Mutations in a nanobody against the chi subunit of DNA polymerase III

The target is the chi subunit of DNA polymerase III from Verticiella.
Target sequence: MADVHFSFNAPDRLLTACHLAAAHYREGGRLAVYCSDKRRLHAYNRLLWEYERGAFVPHLPAADPLAERTPIVLYDSPPPAEARIVLNLDDACVPEAQAYERILEVVGGGDAERERARRRWRDYQQAGHTIHRQDIANAE
Starting nanobody, with both chains numbered sequentially: EVKLVESGGGLVQPGGSLRLSCAASGSLSLLDDVGWYRQTPGKQRDLVADITSSGTTDYGDSVKGRFTISRDNTKNTVYLQMNSLKPEDTAVYYCYGLSRYFEQYWGQGTQVTVSS

Computed backbone of the complex, before any changes:
Amino acid sequence: MADVHFSFNAPDRLLTACHLAAAHYREGGRLAVYCSDKRRLHAYNRLLWEYERGAFVPHLPAADPLAERTPIVLYDSPPPAEARIVLNLDDACVPEAQAYERILEVVGGGDAERERARRRWRDYQQAGHTIHRQDIANAE
Amino acid sequence: EVKLVESGGGLVQPGGSLRLSCAASGSLSLLDDVGWYRQTPGKQRDLVADITSSGTTDYGDSVKGRFTISRDNTKNTVYLQMNSLKPEDTAVYYCYGLSRYFEQYWGQGTQVTVSS
Repeated sequence: MADVHFSFNAPDRLLTACHLAAAHYREGGRLAVYCSDKRRLHAYNRLLWEYERGAFVPHLPAADPLAERTPIVLYDSPPPAEARIVLNLDDACVPEAQAYERILEVVGGGDAERERARRRWRDYQQAGHTIHRQDIANAE
Repeated sequence: EVKLVESGGGLVQPGGSLRLSCAASGSLSLLDDVGWYRQTPGKQRDLVADITSSGTTDYGDSVKGRFTISRDNTKNTVYLQMNSLKPEDTAVYYCYGLSRYFEQYWGQGTQVTVSS
């Protein structure tokens, strides 16, 4: 069983994911980012370097030999259980979600994206995961 | 806030049919997903059917082909047509809704019993 955190009302899913990764890095933490869609993961990789001038968030693809020493690691296949915290950028749920401590979900503003996210929500709930929600527009 | 109230449950023979209704006290259009779960004692609630605001439906494997979900936003009502009922369909059926803000709403449940 994992704790699944849905951040909704995000203006842009990938940009919000950049802010989440940066926050994890600044707190001294590690984060696995998962997306089986290689084009989306490549776009995220590029965006994370560029999204804010002066923001430097060390990140590498999992295949890079230096990934073990890097706080943010990008996976196009399910991250190892040792990752503990997975940020999901895929359209489907993180596979074998019960292996992780926490899953971070981001819901962008489009109708299709919200519909896919509600399906992910339902699937996590049916699998017995604990679900938490956070309205990005009313974040504390 | 939305309140959901189920009706239409009861006792039916195997092979029979029932139609469940779920009336919403607020506007049903505020719920992006609406549907039905069922629960037998000692088990978690299982998906029976849901329908999204765009009309996409999903069904539990054991009910595909036998049950049909529909929603009527003008009447603030969700329907579950249950055909070819089997004893294993015996359960408490709960109406369920999920808002665009990921708020969950549950009805009180209605008993469906399939027995000869």
Every structure and binding outcome described here was computed by a structure prediction model; none was measured.

1. Q: Would a mutant with Asp33Glu, Leu98Phe and Glu103Gln bind the target weaker than the template, or stronger? In the template, the starting nanobody, Asp33 in CDR1 lies against the target's Arg118 and forms a salt bridge with it. In CDR3, Leu98 rests on target Arg118 and Trp121, while Glu103 forms a salt bridge with target Arg133.

A: Stronger, most likely: the predicted gain is large, and this mutant becomes the template. Glu33 keeps Arg118 and adds a salt bridge with target Arg122. Phe98 covers the same two residues as Leu98 did, and Gln103 swaps its salt bridge for a hydrogen bond to Arg133. Binder residues Thr52 and Ser54 lose their hydrogen bonds to target Glu115. One plausible contributor is the aromatic ring of Phe98, well suited to lie against a tryptophan and an arginine, but the three mutations were not separated.

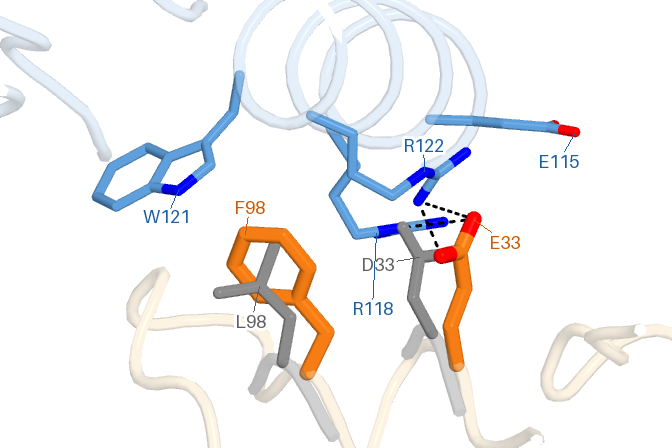
Asp33Glu and Leu98Phe near target residues Glu115, Arg118, Trp121 and Arg122, with the old side chains in gray, the new ones in orange and the target's residues in blue. In every panel, a dashed line is a polar contact in that particular model; the text follows the consensus of the predictions, so the two can differ.

2. Q: Could Asp50Glu, Tyr101Trp and Gln104Trp together boost the binder's avidity for the target? Asp50 in CDR2 holds a salt bridge with target Arg122. In CDR3, Tyr101 leans on target Phe8 and its backbone hydrogen-bonds to target Arg133, while Gln104 hydrogen-bonds to target Gln125.

A: No, the mutant is predicted to bind far more weakly, so the template stays. The model does not settle on a placement for it, which leaves no new contacts to read. Since Asp50Glu preserves the charge, the bulk of two added tryptophans may be the greater disturbance, though that is only an inference.

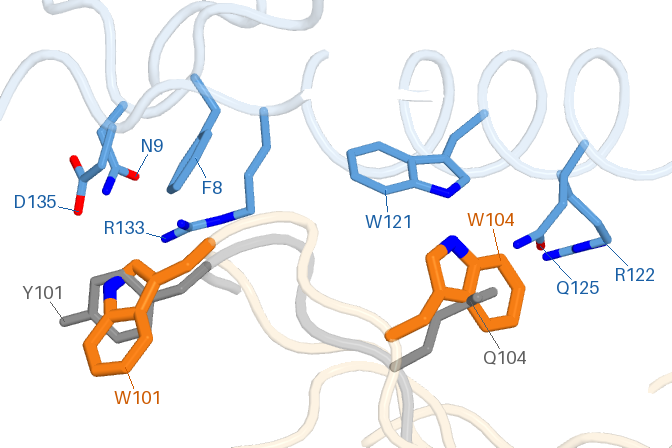
Tyr101Trp and Gln104Trp near target residues Phe8, Asn9, Trp121, Arg122, Gln125, Arg133 and Asp135.

3. Q: What would you expect Asp58Glu plus Tyr101Asp to do to the strength of binding, if anything? Asp58, in CDR2, has no steady contact with the target in the template. Tyr101, in CDR3, rests on target Phe8, with its backbone hydrogen-bonded to target Arg133.

A: Probably strengthen it: the mutant is predicted to be plainly better and becomes the template. Glu58 now forms salt bridges with target Arg119 and Arg122. Asp101 still touches Phe8, keeps the backbone hydrogen bond to Arg133 and gains one to target Asn9, despite sitting near the like-charged target Asp135. Elsewhere, binder Arg100 gains a salt bridge with target Asp111, while binder Asp32 loses one with target Arg114. The longer reach of Glu58 toward two arginines probably helps, but the share owed to each mutation is unknown.

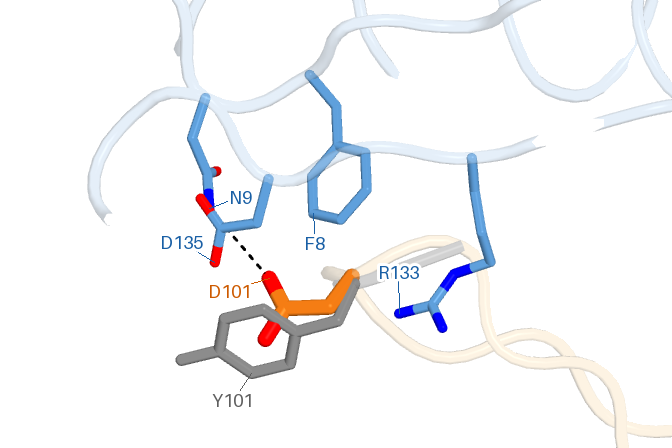
Tyr101Asp near target residues Phe8, Asn9, Arg133 and Asp135.

4. Q: Suppose Phe98Tyr and Gln103Asp are introduced together. What happens to binding? Both positions are in CDR3. Phe98 lies across target Arg118 and Trp121, and Gln103 hydrogen-bonds to target Arg133.

A: Predicted binding decreases by a wide margin, and the template is kept. The model finds no dependable arrangement for this mutant, so its contacts cannot be compared. On paper both changes look mild: tyrosine is still aromatic, and aspartate could pair with an arginine. Nothing in the contacts explains the drop or says which mutation is responsible.

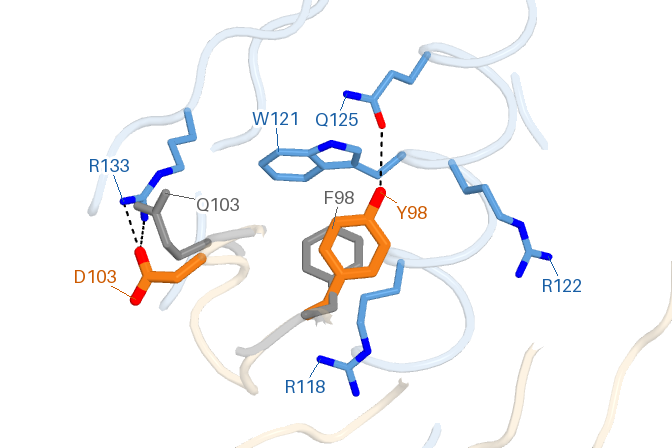
Phe98Tyr and Gln103Asp near target residues Arg118, Trp121, Arg122, Gln125 and Arg133.

5. Q: Does combining Tyr96His, Asp101Ser and Gln104Leu weaken or strengthen binding to the target? All three are in CDR3. Tyr96 only grazes target Arg122. Asp101 touches target Phe8, hydrogen-bonds to target Asn9 and, through its backbone, to target Arg133, and lies near target Asp135. Gln104 hydrogen-bonds to target Gln125.

A: It weakens binding, by a large predicted margin, and the template does not change. His96 makes the same light contact as before. Ser101 keeps only the backbone hydrogen bond to Arg133, and Leu104 merely brushes target Trp121, Arg122 and Gln125. A likely factor is lost polar contact, since leucine's side chain cannot replace glutamine's hydrogen bond, but the mutations came as a set.

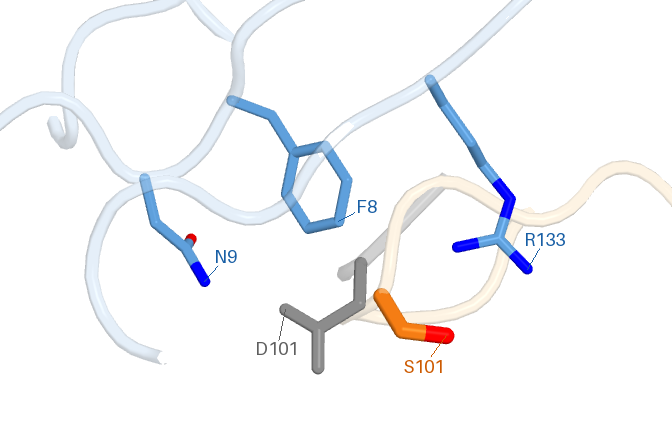
Asp101Ser near target residues Phe8, Asn9 and Arg133.

6. Q: If a mutant with Asp50Ser, Thr52His and Ser54Arg were built, would it beat the template at binding the target? This trio rewrites part of CDR2. Asp50 forms a salt bridge with target Arg122, Thr52 just grazes target Glu115 and Arg118, and Ser54 has no steady contact.

A: Most likely, yes: the prediction is plainly better, and the mutant becomes the template. Ser50 gives up the salt bridge and only skims Arg122. His52 settles against Glu115 and hydrogen-bonds to Arg118. Arg54 reaches target Asp111 and Ala112 and forms a salt bridge with Glu115. The positive charge of Arg54 beside acidic target residues is a reasonable explanation, though the three mutations were not tested singly.

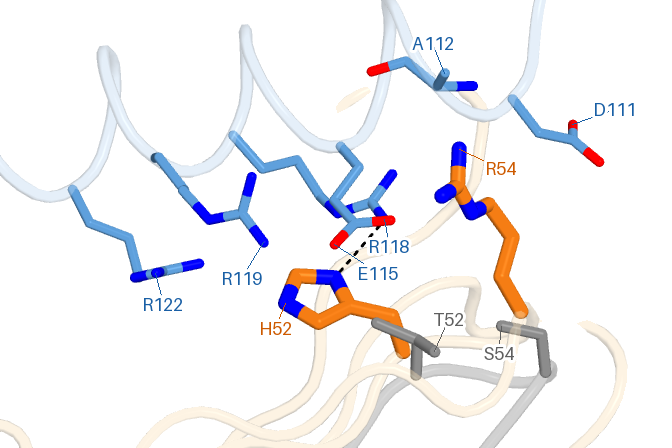
Thr52His and Ser54Arg near target residues Asp111, Ala112, Glu115, Arg118, Arg119 and Arg122.

7. Q: Would a mutant with Glu33Asp and Glu58Asp bind the target weaker than the template, or stronger? Each mutation shortens an acidic side chain. Glu33, in CDR1, forms salt bridges with target Arg118 and Arg122. Glu58, in CDR2, does so with target Arg119 and Arg122.

A: Weaker, most likely, and by a large predicted margin; the template stays. Asp33 retains both of its salt bridges, but Asp58 keeps only the one with Arg119. Binder Arg54 also loses touch with target Ala112, and binder Thr56 with target Glu115. The shorter reach of Asp58 probably matters, although the size of the fall is more than these contacts explain.

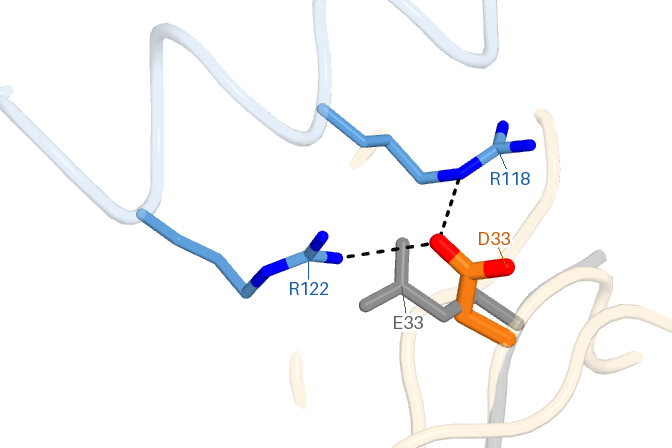
Glu33Asp near target residues Arg118 and Arg122.

8. Q: Could Asp32Ser, Arg54Asn and Phe102Trp boost the binder's avidity for the target? Asp32 in CDR1 forms a salt bridge with target Arg118. Arg54 in CDR2 lies on target Asp111 and Ala112 and pairs with target Glu115. Phe102 in CDR3 is surrounded by target Phe8, Val107, Ala117, Arg118 and Trp121.

A: No, it likely reduces binding, with a large predicted loss, and the template is retained. The predicted placement is too uncertain to show new contacts. Two charged side chains become neutral here, so lost salt bridges are a likely contributor; the effect of the larger Trp102 cannot be isolated.

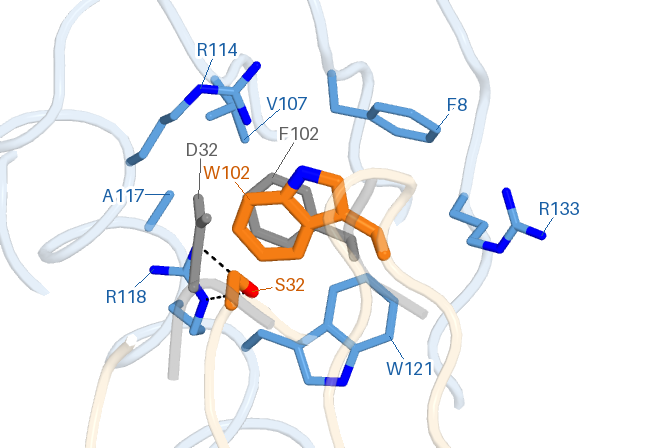
Phe102Trp and Asp32Ser near target residues Phe8, Val107, Arg114, Ala117, Arg118, Trp121 and Arg133.

9. Q: What would you expect Asp32Tyr, Arg100Gln and Asp101Thr to do to the strength of binding? Asp32, in CDR1, pairs with target Arg118. In CDR3, Arg100 forms a salt bridge with target Asp111, hydrogen-bonds to the backbone of target Gly109 and lies against the like-charged target Arg114, to which its own backbone hydrogen-bonds. Asp101 touches target Phe8, lies near target Asp135, and its backbone hydrogen-bonds to target Arg133.

A: Probably weaken it, and the predicted loss is large. The template is unchanged. Again the model offers no trustworthy pose from which to read contacts. All three mutations remove a charge, and neither Tyr32 nor Gln100 can form the salt bridge its predecessor made, which may account for part of the loss.

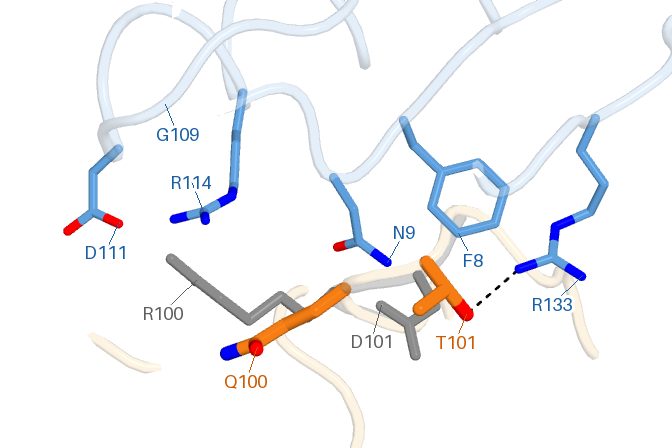
Asp101Thr and Arg100Gln near target residues Phe8, Asn9, Gly109, Asp111, Arg114 and Arg133.

10. Q: Next come Phe98Trp and Phe102Leu, both in CDR3. What happens to binding? Phe98 covers target Arg118 and Trp121. Phe102 nestles among target Phe8, Val107, Ala117, Arg118 and Trp121.

A: Binding is predicted to decrease sharply, so the template carries on. No reliable pose emerges, and the new contacts remain unknown. Leu102 is smaller than phenylalanine and lacks its ring, so it may fill its surroundings less well; whether Trp98 also does harm cannot be told from this pair.

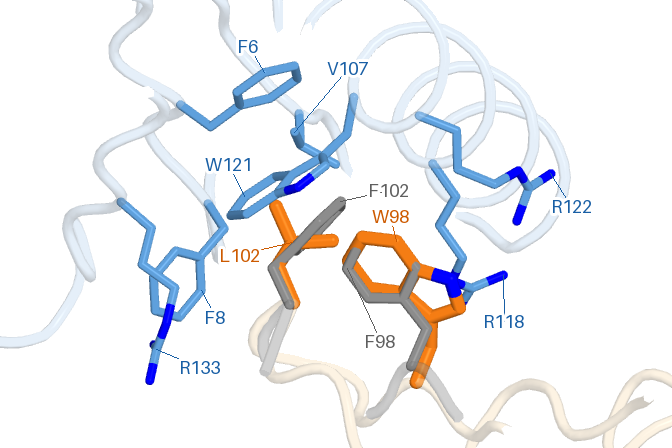
Phe102Leu and Phe98Trp near target residues Phe6, Phe8, Val107, Arg118, Trp121, Arg122 and Arg133.

11. Q: Does the combination of Glu33Asp, Ser50Asp and Arg54Ser weaken or strengthen binding to the target? Glu33 in CDR1 pairs with target Arg118 and Arg122. In CDR2, Ser50 barely meets Arg122, while Arg54 lies on target Asp111 and Ala112 and forms a salt bridge with target Glu115.

A: It weakens binding, with a large predicted drop, and the template holds. Asp33 keeps both salt bridges and Asp50 gains one with Arg122, yet Ser54 has no steady contact at all. Binder Arg100 also loses its hydrogen bond to the backbone of target Gly109. The missing positive charge at position 54 is the likeliest cost, though the other mutations may contribute.

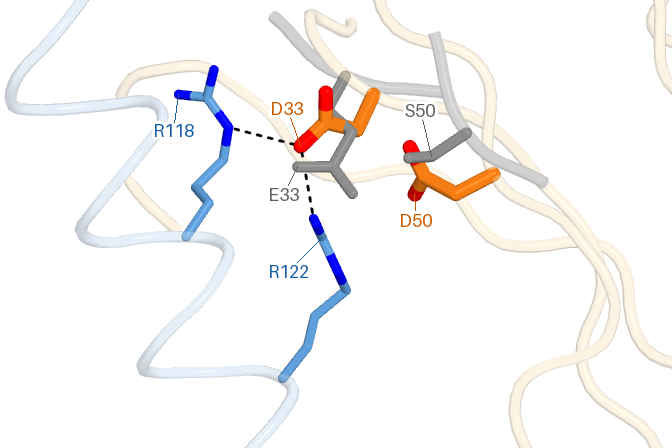
Glu33Asp and Ser50Asp near target residues Arg118 and Arg122.

12. Q: If Ser50Glu, Thr56Asn and Phe98Gln were built into one mutant, would it beat the template at binding the target? Ser50, in CDR2, lightly touches target Arg122. Thr56, also in CDR2, rests on target Glu115 and hydrogen-bonds to it. Phe98, in CDR3, lies on target Arg118 and Trp121.

A: Probably not; it is predicted to fall far short, and the template remains. Glu50 gains a salt bridge with Arg122, but Asn56 has no steady contact and Gln98 keeps only Arg118, losing Trp121. Replacing an aromatic ring with a polar chain beside a tryptophan is a likely part of the cost.

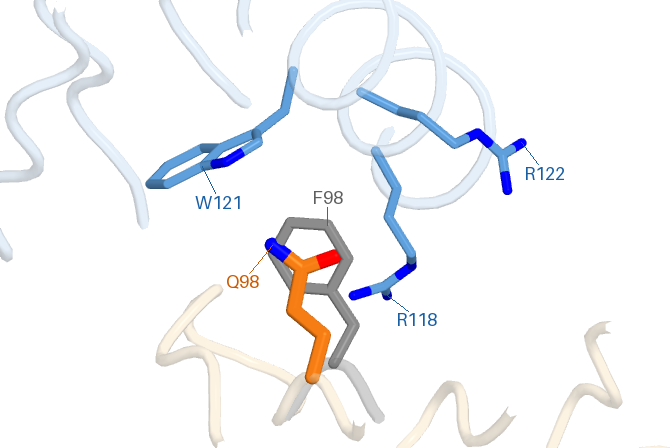
Phe98Gln near target residues Arg118, Trp121 and Arg122.

13. Q: Would a mutant with Ser50Asp and Thr56Lys bind the target weaker than the template, or stronger? Both positions are in CDR2. Ser50 has only slight contact with target Arg122, while Thr56 touches target Glu115 and hydrogen-bonds to it.

A: Weaker, most likely, by a large predicted margin, and the template stays put. Both new side chains do form salt bridges, Asp50 with Arg122 and Lys56 with Glu115. However, Lys56 also sits close to target Arg119, and repulsion between like charges may count against it. The contacts alone do not account for so large a loss.

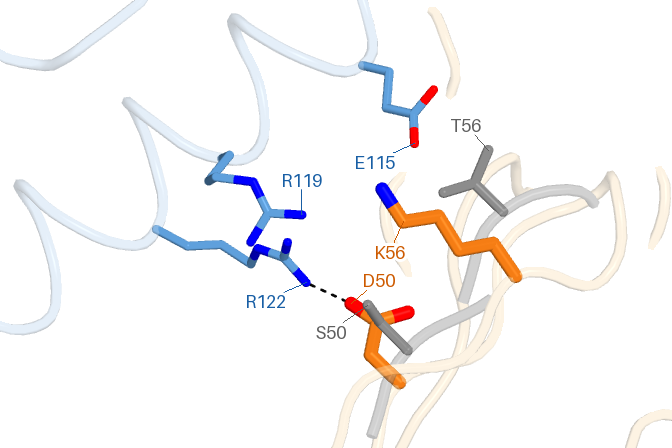
Thr56Lys and Ser50Asp near target residues Glu115, Arg119 and Arg122.

14. Q: Could His52Trp, Tyr96Asp and Phe102Trp boost the binder's avidity for the target? His52 in CDR2 lies on target Glu115 and hydrogen-bonds to target Arg118. In CDR3, Tyr96 rests on target Arg122, and Phe102 sits among target Phe8, Val107, Ala117, Arg118 and Trp121.

A: No, binding likely stays level, and the template is not replaced. Trp52 spreads over target Arg114, Glu115 and Arg118, Asp96 forms a salt bridge with Arg122, and Trp102 keeps all of Phe102's neighbors while adding Arg114. In exchange, binder Glu58 loses its salt bridge with Arg122, and binder Arg100 its hydrogen bond to the backbone of target Gly109. The gains and losses may simply offset one another.

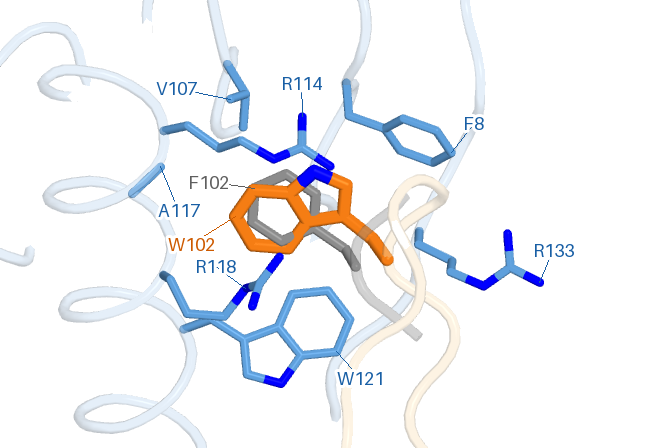
Phe102Trp near target residues Phe8, Val107, Arg114, Ala117, Arg118, Trp121 and Arg133.

15. Q: What would you expect Arg54Ile, Phe98Leu and Phe102Met to do to the strength of binding? Arg54, in CDR2, lies on target Asp111 and Ala112 and pairs with target Glu115. In CDR3, Phe98 covers target Arg118 and Trp121, and Phe102 touches target Phe8, Val107, Ala117, Arg118 and Trp121.

A: Probably weaken it, with a large predicted loss; the template stands. The model gives no firm placement, so the new contacts are unknown. Ile54 has no charge to offer the acidic residues, which is one likely cost, and the loss of two aromatic rings may be another.

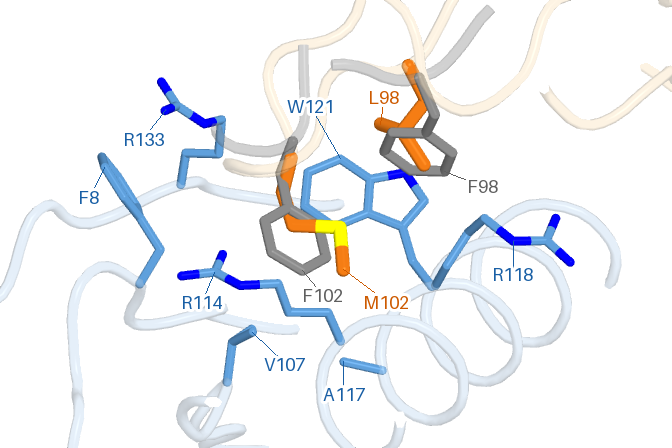
Phe102Met and Phe98Leu near target residues Phe8, Val107, Arg114, Ala117, Arg118, Trp121 and Arg133.

16. Q: Consider Asp32Ser, His52Lys and Phe102Leu together. What happens to binding? Asp32 in CDR1 forms a salt bridge with target Arg118. His52 in CDR2 hydrogen-bonds to the same arginine and rests on target Glu115. Phe102 in CDR3 is in touch with target Phe8, Val107, Ala117, Arg118 and Trp121.

A: Binding is predicted to decrease by a wide margin, and the template is kept. There is no dependable pose to inspect. Swapping Asp32 for a neutral serine removes a partner for Arg118, a probable contributor, but the three effects cannot be separated.

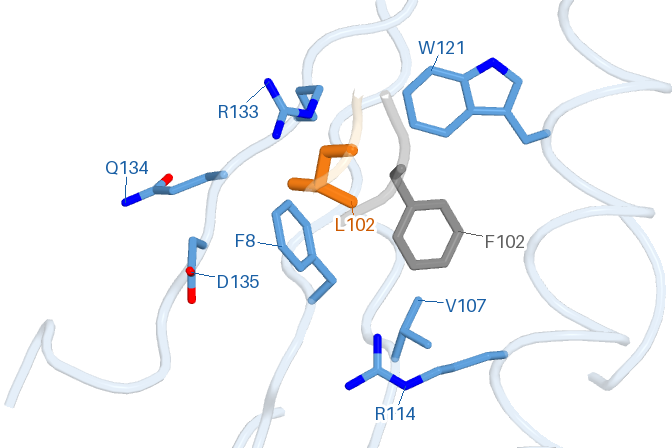
Phe102Leu, with the mutant laid onto the earlier design's pose, near target residues Phe8, Val107, Arg114, Trp121, Arg133, Gln134 and Asp135.

The best design overall is the mutant from the sixth trial, which also carries the mutations kept from the first and third. It is predicted to bind far better than the starting nanobody.
Final sequence: EVKLVESGGGLVQPGGSLRLSCAASGSLSLLDEVGWYRQTPGKQRDLVASIHSRGTTEYGDSVKGRFTISRDNTKNTVYLQMNSLKPEDTAVYYCYGFSRDFQQYWGQGTQVTVSS

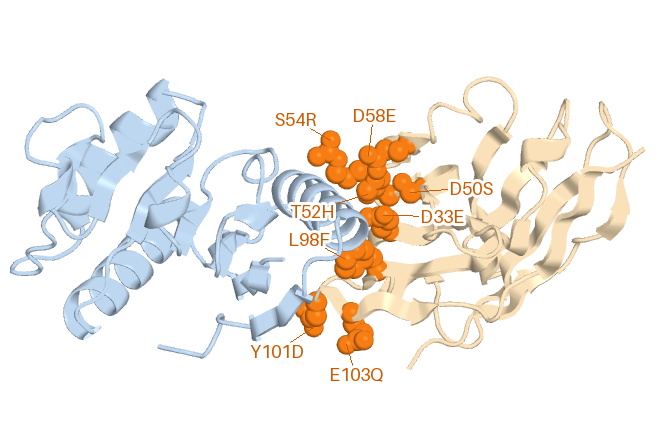
The whole final complex, with the target in pale blue, the binder in pale orange and the side chains that differ from the start as orange spheres.

What does this target want from a binder? Above all, the predictions favor acidic side chains facing its arginines. Asp32 pairs with target Arg118, Glu33 with Arg118 and Arg122, and Glu58 with Arg119 and Arg122. Glutamate appears in the better designs at 33 and 58, and returning to aspartate accompanies losses, though never as a single change. More acid is not always better: at position 50, serine is in the best design, and neither aspartate nor glutamate helps when brought back alongside other mutations.

The target's acidic patch calls for the opposite charge. Arg54 meets target Asp111 and Glu115, and Arg100 also pairs with Asp111. Every mutant that replaces either arginine is predicted to do worse. Nearby, Thr56 suits Glu115 better than asparagine or lysine appears to, while position 52 favors histidine and may tolerate tryptophan.

In CDR3, the predictions favor phenylalanine at 98, against target Arg118 and Trp121; tyrosine, tryptophan, glutamine and leucine all appear in weaker mutants. Phenylalanine also suits position 102. Tryptophan there is compatible with level binding in one combination, whereas leucine and methionine occur only in losing ones. Asp101, Gln103 and Gln104 supply polar contacts at the edge, and none of their tested replacements improves on them.

The safest course is to keep these charges and rings, and to avoid neutral residues at 32, 54 and 100. Because the mutations were tested in groups, each preference for a single position remains tentative.